# Tuning a nanobody against a thiamine phosphate synthase/TenI domain protein

The target was a thiamine phosphate synthase/TenI domain-containing protein from a Gammaproteobacteria bacterium.

Target sequence: MIRLIAIADLDFAESHDGWLSFISAVDAVGSGEVALQIRAHSLGEAEFEQAAAEARDVAKNTLLILNGSNWPTAERIATEFDYNGLHYPEHRISPGSNPGLARFAAVHSSEAAGRAEAAGIGSVIYSPVFDPSSGDGSGVGLGALARLCEATPLAVYALGGITGGRVGSCFAAGAAGVAVLGGLMRAVDPAQEVETLLAQ

Starting nanobody, numbered sequentially along the chain: QVQLQESGGGLVQAGGSLRLSCAASGNKISLYNMGWYRQAPGKEREFVAAILLGVITKYADSVKGRFTISRDNAKNTVYLQMNSLKPEDTAVYYCASGNILYWGQGTQVTVSS

A model of the two together, with the target as the first chain:
Amino acid sequence: MIRLIAIADLDFAESHDGWLSFISAVDAVGSGEVALQIRAHSLGEAEFEQAAAEARDVAKNTLLILNGSNWPTAERIATEFDYNGLHYPEHRISPGSNPGLARFAAVHSSEAAGRAEAAGIGSVIYSPVFDPSSGDGSGVGLGALARLCEATPLAVYALGGITGGRVGSCFAAGAAGVAVLGGLMRAVDPAQEVETLLAQ
Amino acid sequence: QVQLQESGGGLVQAGGSLRLSCAASGNKISLYNMGWYRQAPGKEREFVAAILLGVITKYADSVKGRFTISRDNAKNTVYLQMNSLKPEDTAVYYCASGNILYWGQGTQVTVSS
Repeated sequence: MIRLIAIADLDFAESHDGWLSFISAVDAVGSGEVALQIRAHSLGEAEFEQAAAEARDVAKNTLLILNGSNWPTAERIATEFDYNGLHYPEHRISPGSNPGLARFAAVHSSEAAGRAEAAGIGSVIYSPVFDPSSGDGSGVGLGALARLCEATPLAVYALGGITGGRVGSCFAAGAAGVAVLGGLMRAVDPAQEVETLLAQ
Repeated sequence: QVQLQESGGGLVQAGGSLRLSCAASGNKISLYNMGWYRQAPGKEREFVAAILLGVITKYADSVKGRFTISRDNAKNTVYLQMNSLKPEDTAVYYCASGNILYWGQGTQVTVSS
């Protein structure tokens, strides 16, 4: 069961090579409890397809989720490059056509989680639980997370301001796991930080 | 490098059961979506069942409640338990690894009325 989604965002990386190095570092942990979400919102379609292929080539020991960034071809790309899952932005929540892909959706409300469920999506990423931009932990909060986890049968992954000290609280609220972007991509040792987060 | 070998097909009377196996080598099935597909003569290949992210099972509506997909990670093997078989289940059954990038050779299932 996935407990950690490591978001590898090309636009957050200092360089293309830095992005691939981050993917490689997470992949080296080799845990079945970790998935990499591949995200590259700024790329055009051809470059996005190439990036997805490169990420697949680097990540051989980790479950992969392609972030579908509103491109109409994201399901095809995830299929052709053997990704495990496809992640939908909230406004693109829709039924999929490939039963061989696990589907994830970004949600910011219980209403959106309901739409994800009706669309046959099995997992949602709920954000922001803590406000990552302020650093003060404000966001919808653990209470809202707990209410969502109680209200939906879907697997819920908490995103936004997740640090090692907050992971246990997310599980206690009923989350299946956490998703992390900045705390991993800016970590001095991403592989070690993955192991630290999984130990919670 | 991935190799998939199906087995367990055969002739069975309607209402009977079969268990198909798919032995995989060259990858760990726990890291790949695994699935069963089937193709009847003159028809397109169709989805039967999948195990996604190693733990999530999905089924075609036509087989729900009759077929069960499972795996044994230690044996690197995926199974399809087929119960209450009908003549319309007659097909060649294929194991697939990933998003249908790797296929086995198929195993024939024939359900007689």

Every binding outcome here was computed from predicted structures, and neither structures nor outcomes were measured.

## 1. N99G/L101K

Incorporating N99G/L101K in CDR3 was predicted to boost affinity. Glycine gave up the asparagine's hydrogen bonds to the target backbone at A78 and Y83. Lysine replaced a leucine resting against target D82 and hydrogen-bonded to the backbone of E80. A positive side chain probably suits this acidic patch, though neither mutation was tested alone. The mutant became the baseline.

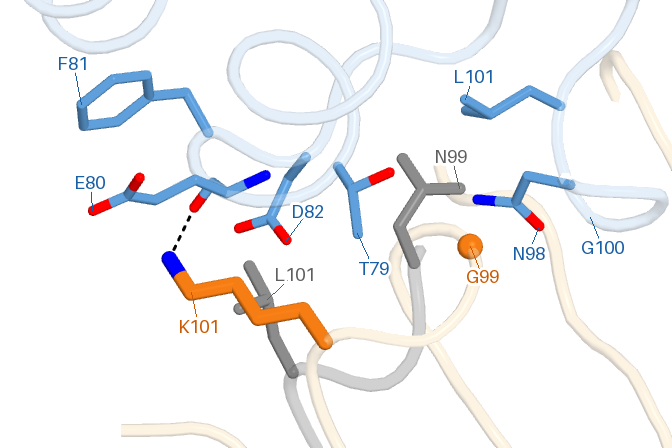
N99G/L101K near target T79, E80 and D82, with old side chains gray, new ones orange and target residues blue. Dashes in these pictures mark polar contacts in a single prediction; some don't hold up in repeat predictions, and the text doesn't count them.

## 2. N33L/G99S

With N33L/G99S in place, predicted binding was far worse. N33 in CDR1 had hydrogen-bonded to target N84 and the backbone of G100, which a leucine side chain cannot do. The mutant could not be placed reliably, so its contacts were unknown.

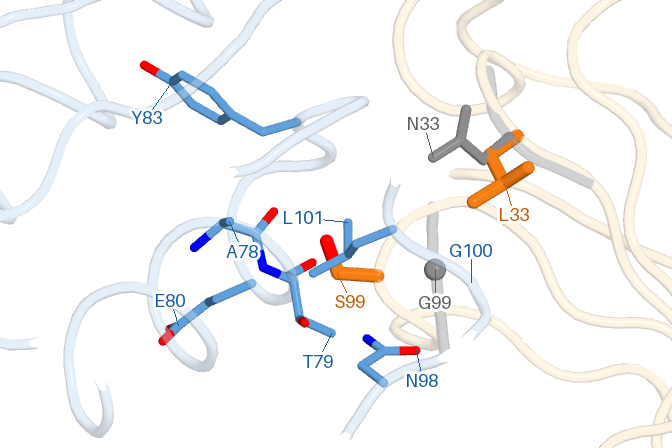
N33L/G99S laid onto the earlier design's pose, near target T79, N98 and G100.

## 3. G54L/I100N

G54L/I100N was likely an improvement, according to the prediction. In CDR2, leucine reached target G32 and L63, where glycine had made no lasting contact. In CDR3, asparagine traded packing against target T79 for a hydrogen bond to N98. Either could have helped, and both were carried forward.

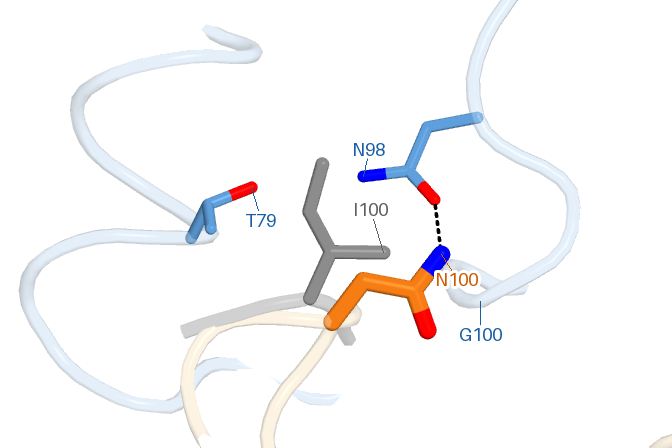
I100N beside target T79, N98 and G100.

## 4. L31I/G99N

When L31I/G99N was tried, modelled binding dropped. Isoleucine in CDR1 still touched target N61 but lost T62 and L63. The restored asparagine regained its bonds to target A78 and Y83, while the backbone bond to N98 disappeared. Extra hydrogen bonds did not guarantee a better design.

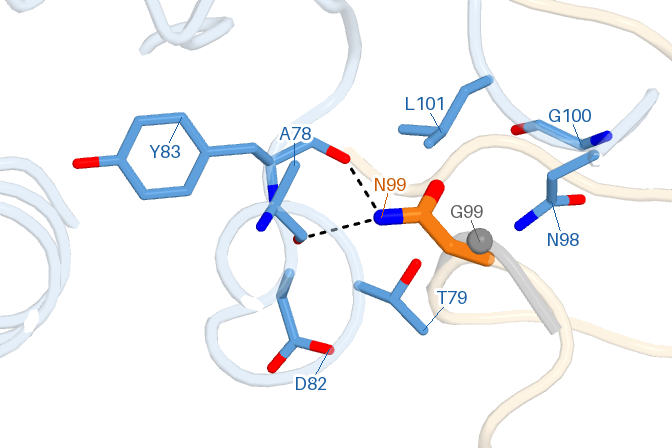
G99N among target A78, T79, Y83 and N98.

## 5. Y32R/N33M

For predicted binding, Y32R/N33M was very harmful. Arginine formed a salt bridge with target D82, but methionine merely rested against target G100, without the asparagine's hydrogen bonds. Losing those bonds may have outweighed the new charge pair, and binder K101 also lost its own bridge to D82.

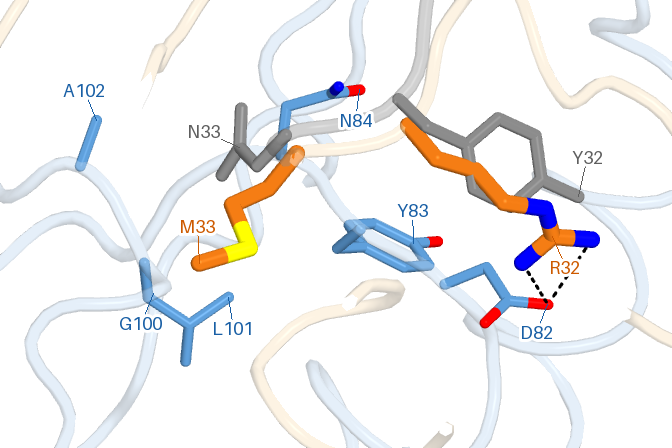
Y32R/N33M near target D82, N84 and G100.

## 6. G99I/Y102D

Incorporating G99I/Y102D was predicted to reduce affinity sharply. Isoleucine pressed against target T79, N98 and G100, and binder positions 99 and 100 both stopped hydrogen-bonding to N98. Aspartate replaced a tyrosine that had grazed target D82 and found no partner. Its charge may also be unwelcome near that acidic patch.

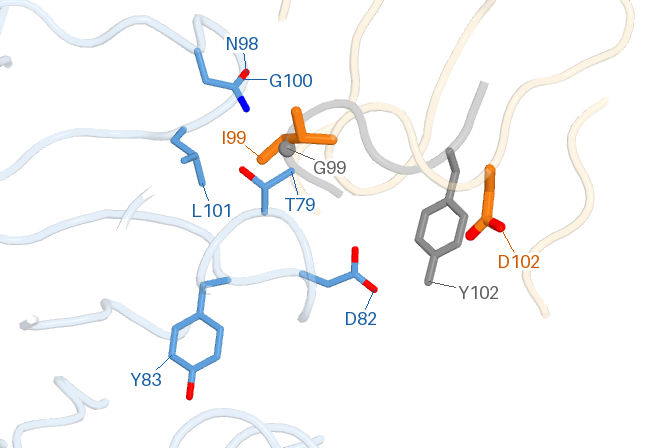
G99I/Y102D near target T79, D82 and N98.

## 7. L31T/L53F

With L31T/L53F, the nanobody was expected to bind far worse. Threonine lost contact with target T62 and L63. In CDR2, phenylalanine kept the leucine's neighbors, including target I2, A102 and F104, and added A35, L63 and I65. The ring may have been too bulky for this hydrophobic patch, though the contacts alone did not show that.

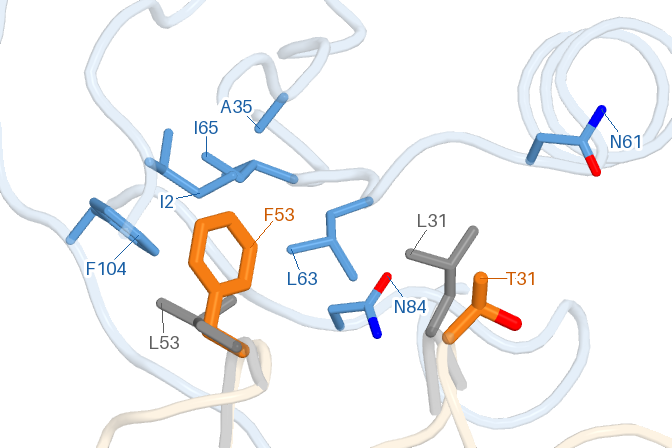
L31T/L53F with target I2, N61, L63 and F104.

## 8. N33R/Y102F

N33R/Y102F came out as a likely major setback, and the prediction settled on no reliable binding position. Arginine is probably too long to reproduce the asparagine's bonds to target N84 and G100. Removing the tyrosine hydroxyl, at the fringe of the interface, seems a less likely cause.

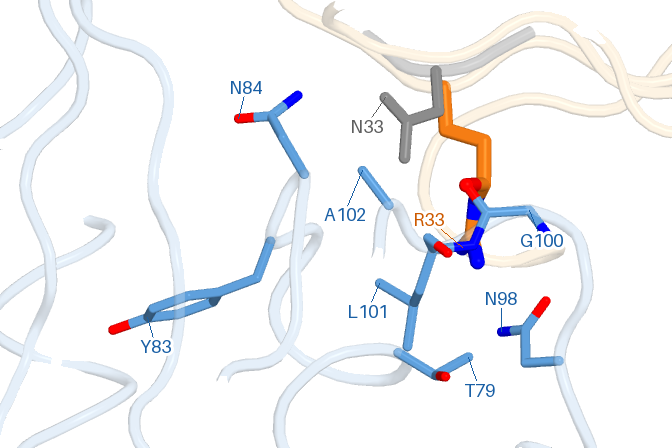
N33R beside target N84, G100 and L101.

## 9. L52I/L54F

On trying L52I/L54F, computed binding fell steeply. Isoleucine kept target A102 but lost G100, while phenylalanine touched target G32 and L63 as leucine had. The salt bridge from binder K101 to target D82 also broke. These modest changes did not fully explain so large a drop.

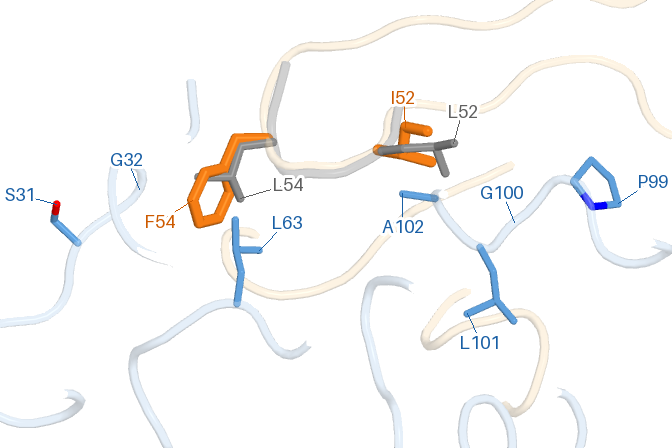
L52I/L54F near target G32, L63, G100 and A102.

## 10. L54W/N100K

For modelled binding, L54W/N100K was harmful. Tryptophan retained target G32 but lost L63, and lysine only brushed target N98 where asparagine had hydrogen-bonded. CDR3 found new bonds through binder S97 and G98, but these apparently did not offset the losses, which included K101's hold on target E80.

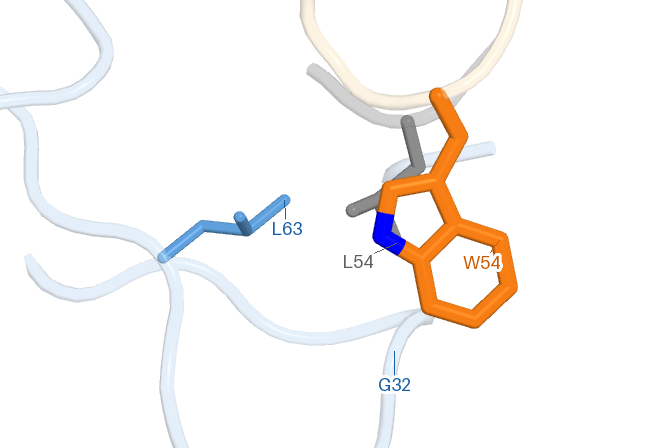
L54W beside target G32 and L63.

## 11. L31T/N100G

Incorporating L31T/N100G was predicted to leave affinity about the same, so the baseline stayed. Threonine again lost target T62 and L63 while keeping the backbone bond to N84, and glycine gave up the side-chain bond to target N98. Those lost contacts seemed dispensable, which points toward L53F as the main problem in mutant 7.

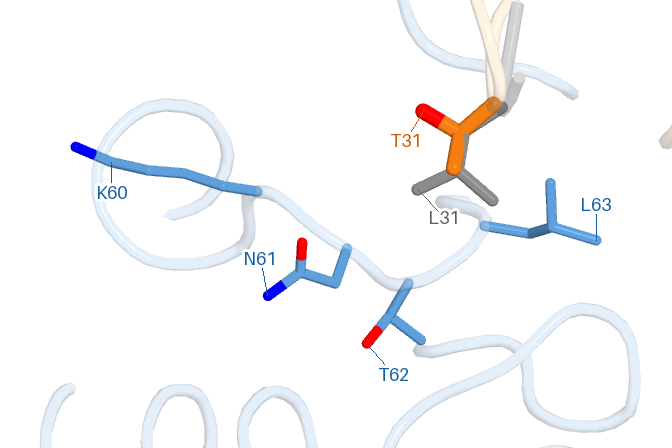
L31T near target N61, T62 and L63.

## 12. K28I/G99N

With K28I/G99N in place, predicted binding was worse. Position 28 had no stable contact before or after, but binder I29 took over from L31 against target N61, T62 and N84. Asparagine 99 again lay against target T79 and L101. This time the backbone bond to N98 survived, so losing it cannot explain both G99N results.

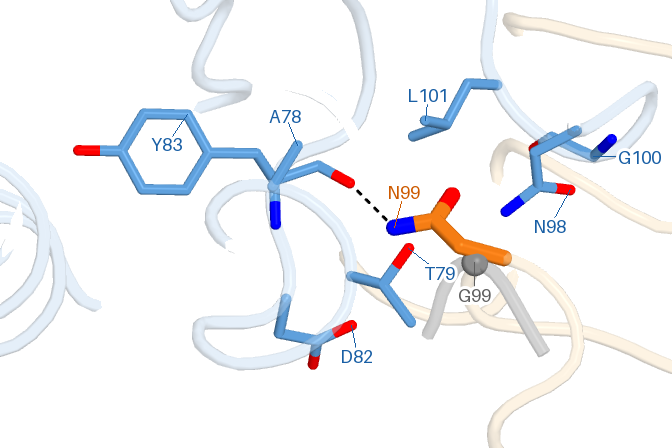
G99N among target T79, Y83, N98 and L101.

## 13. K28I/S30G

K28I/S30G was a likely improvement in the modelling and became the baseline. Neither position held a lasting target contact, before or after. Once more, binder I29 replaced L31, lying against target N61 and T62 and bonding through its backbone to N84. Both K28I mutants shared this shift, suggesting that it reshapes CDR1, perhaps more comfortably with a flexible glycine at 30.

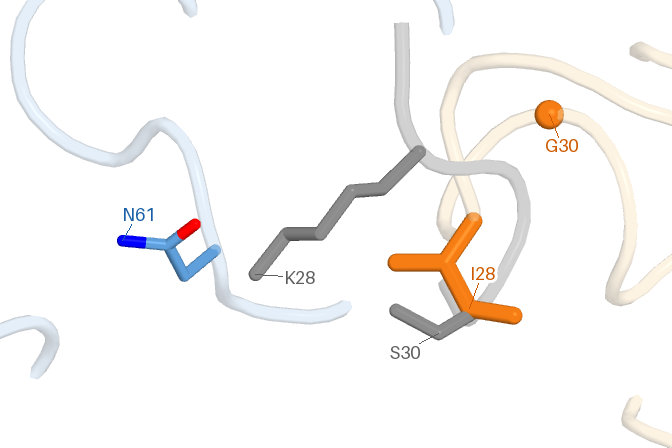
K28I/S30G with target N61.

## 14. G99S/N100E

When G99S/N100E was tried, modelled binding dropped sharply. Serine hydrogen-bonded to target D82 in place of the glycine's backbone bonds to T79 and N98. Glutamate lost the asparagine's bond to target N98 and gained nothing. Since N100G had been tolerated, the serine or the added negative charge seemed likelier causes than that missing side-chain bond.

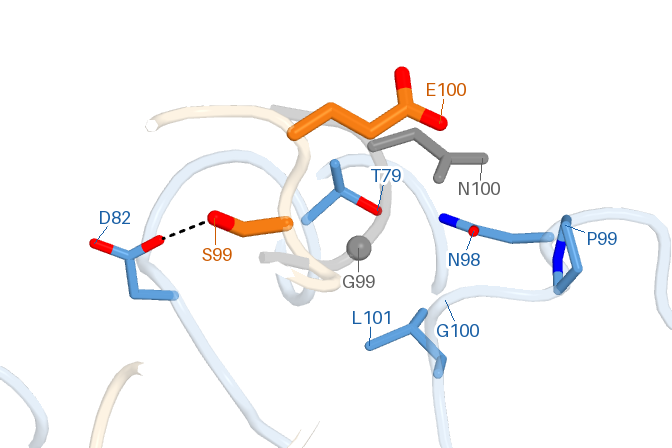
G99S/N100E near target T79, D82 and N98.

## 15. N33T/L53F

For predicted binding, N33T/L53F was severely harmful, leaving no trustworthy complex to inspect. In the baseline, N33 bonded to the target backbone at N84 and G100, and L53 sat against target A102 and F104. Threonine may have been too short for its site and phenylalanine too large.

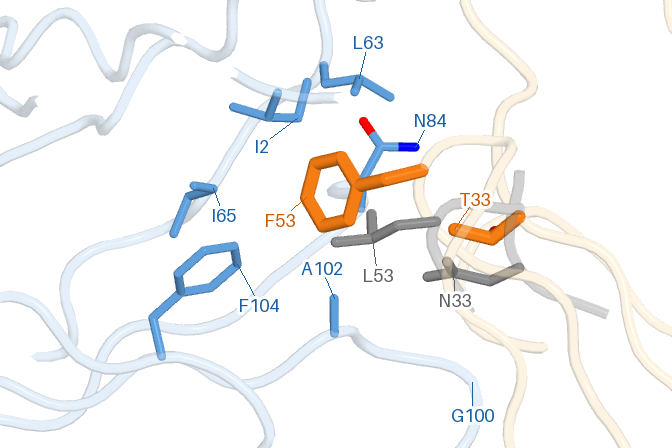
N33T/L53F with target N84, G100, A102 and F104.

## 16. I29A/G99P

Incorporating I29A/G99P was expected to reduce affinity greatly. Alanine only skimmed target K60 and N61, losing the isoleucine's packing and its backbone bond to N84. Proline lay against target T79, D82 and L101 but made none of the glycine's hydrogen bonds, consistent with its rigid ring and missing backbone NH.

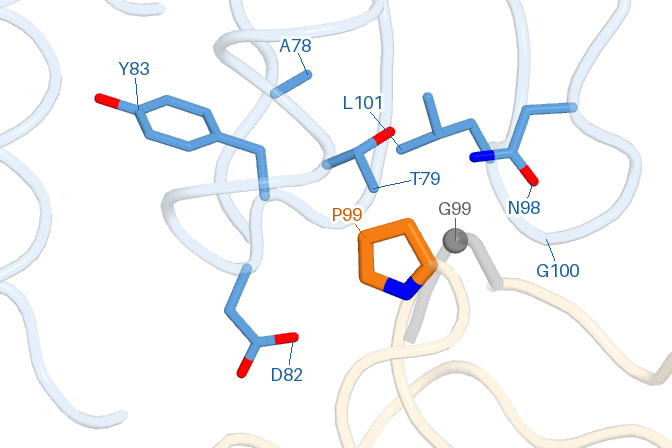
G99P among target T79, D82, N98 and L101.

## 17. N33I/L54T

With N33I/L54T, computed binding was far worse, and the nanobody's placement was uncertain. Binder L54 had only grazed target M1 in this baseline. The stronger suspect was therefore isoleucine, whose side chain cannot hydrogen-bond to the target backbone as N33 did.

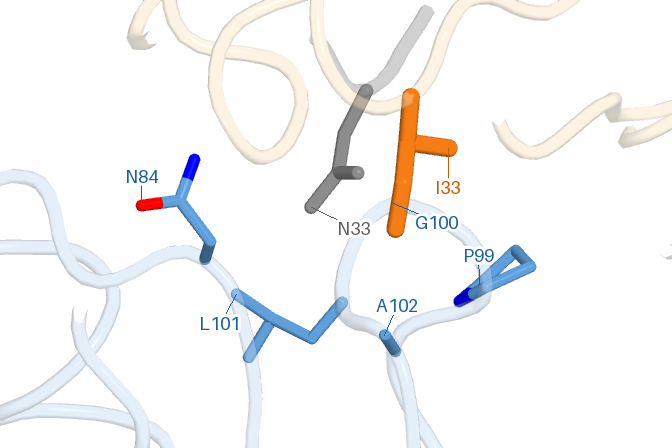
N33I beside target N84, G100 and A102.

## 18. N33S/L53F

N33S/L53F was likely a major setback, with no dependable arrangement predicted. Serine is polar but probably too short to span target N84 and G100. Its effect could not be separated from that of the larger ring at position 53.

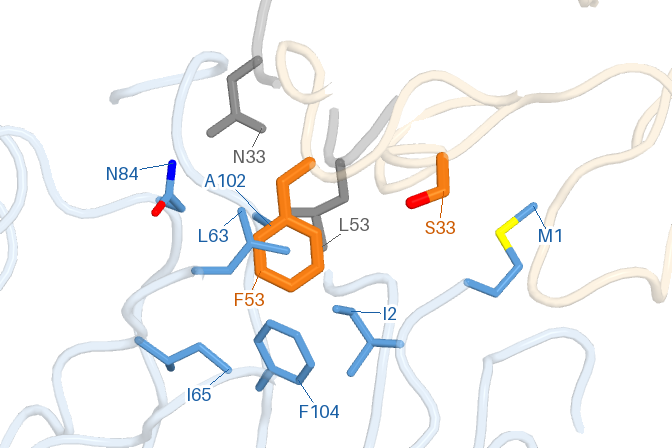
N33S/L53F with target I2, N84, A102 and F104.

## What this target wants

The best design was mutant 13, carrying K28I/S30G/G54L/N99G/I100N/L101K. Its interface was modelled with confidence, and it was predicted to bind far better than the start.

Final sequence: QVQLQESGGGLVQAGGSLRLSCAASGNIIGLYNMGWYRQAPGKEREFVAAILLLVITKYADSVKGRFTISRDNAKNTVYLQMNSLKPEDTAVYYCASGGNKYWGQGTQVTVSS

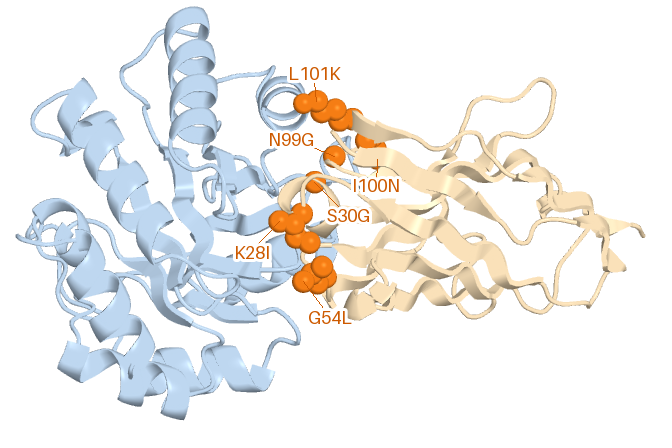
The final complex, with the target pale blue, the binder pale orange and side chains that differ from the start as orange spheres.

The predictions favor asparagine at binder position 33, bonding to the target backbone at N84 and G100, and glycine at 99, whose backbone meets target T79 and N98. Every mutant that replaced either fared worse, although each carried a second mutation. In CDR3 they also favor K101 beside the acidic target residues E80 and D82, with Y102 bonding to D82. Binder N100 reaches target N98 but appears less essential.

Around this polar center, the predictions prefer medium-sized hydrophobic side chains: binder I29 against target N61 and T62, L52 against G100 and A102, and L53 against A102 and F104. The binder's I28 and G30 seem to help indirectly through loop shape, while its framework residues Y37 and F47 cover target P99. The results argue against aromatic bulk at binder positions 53 and 54, acidic residues at 100 and 102, and any replacement tried for N33 or G99.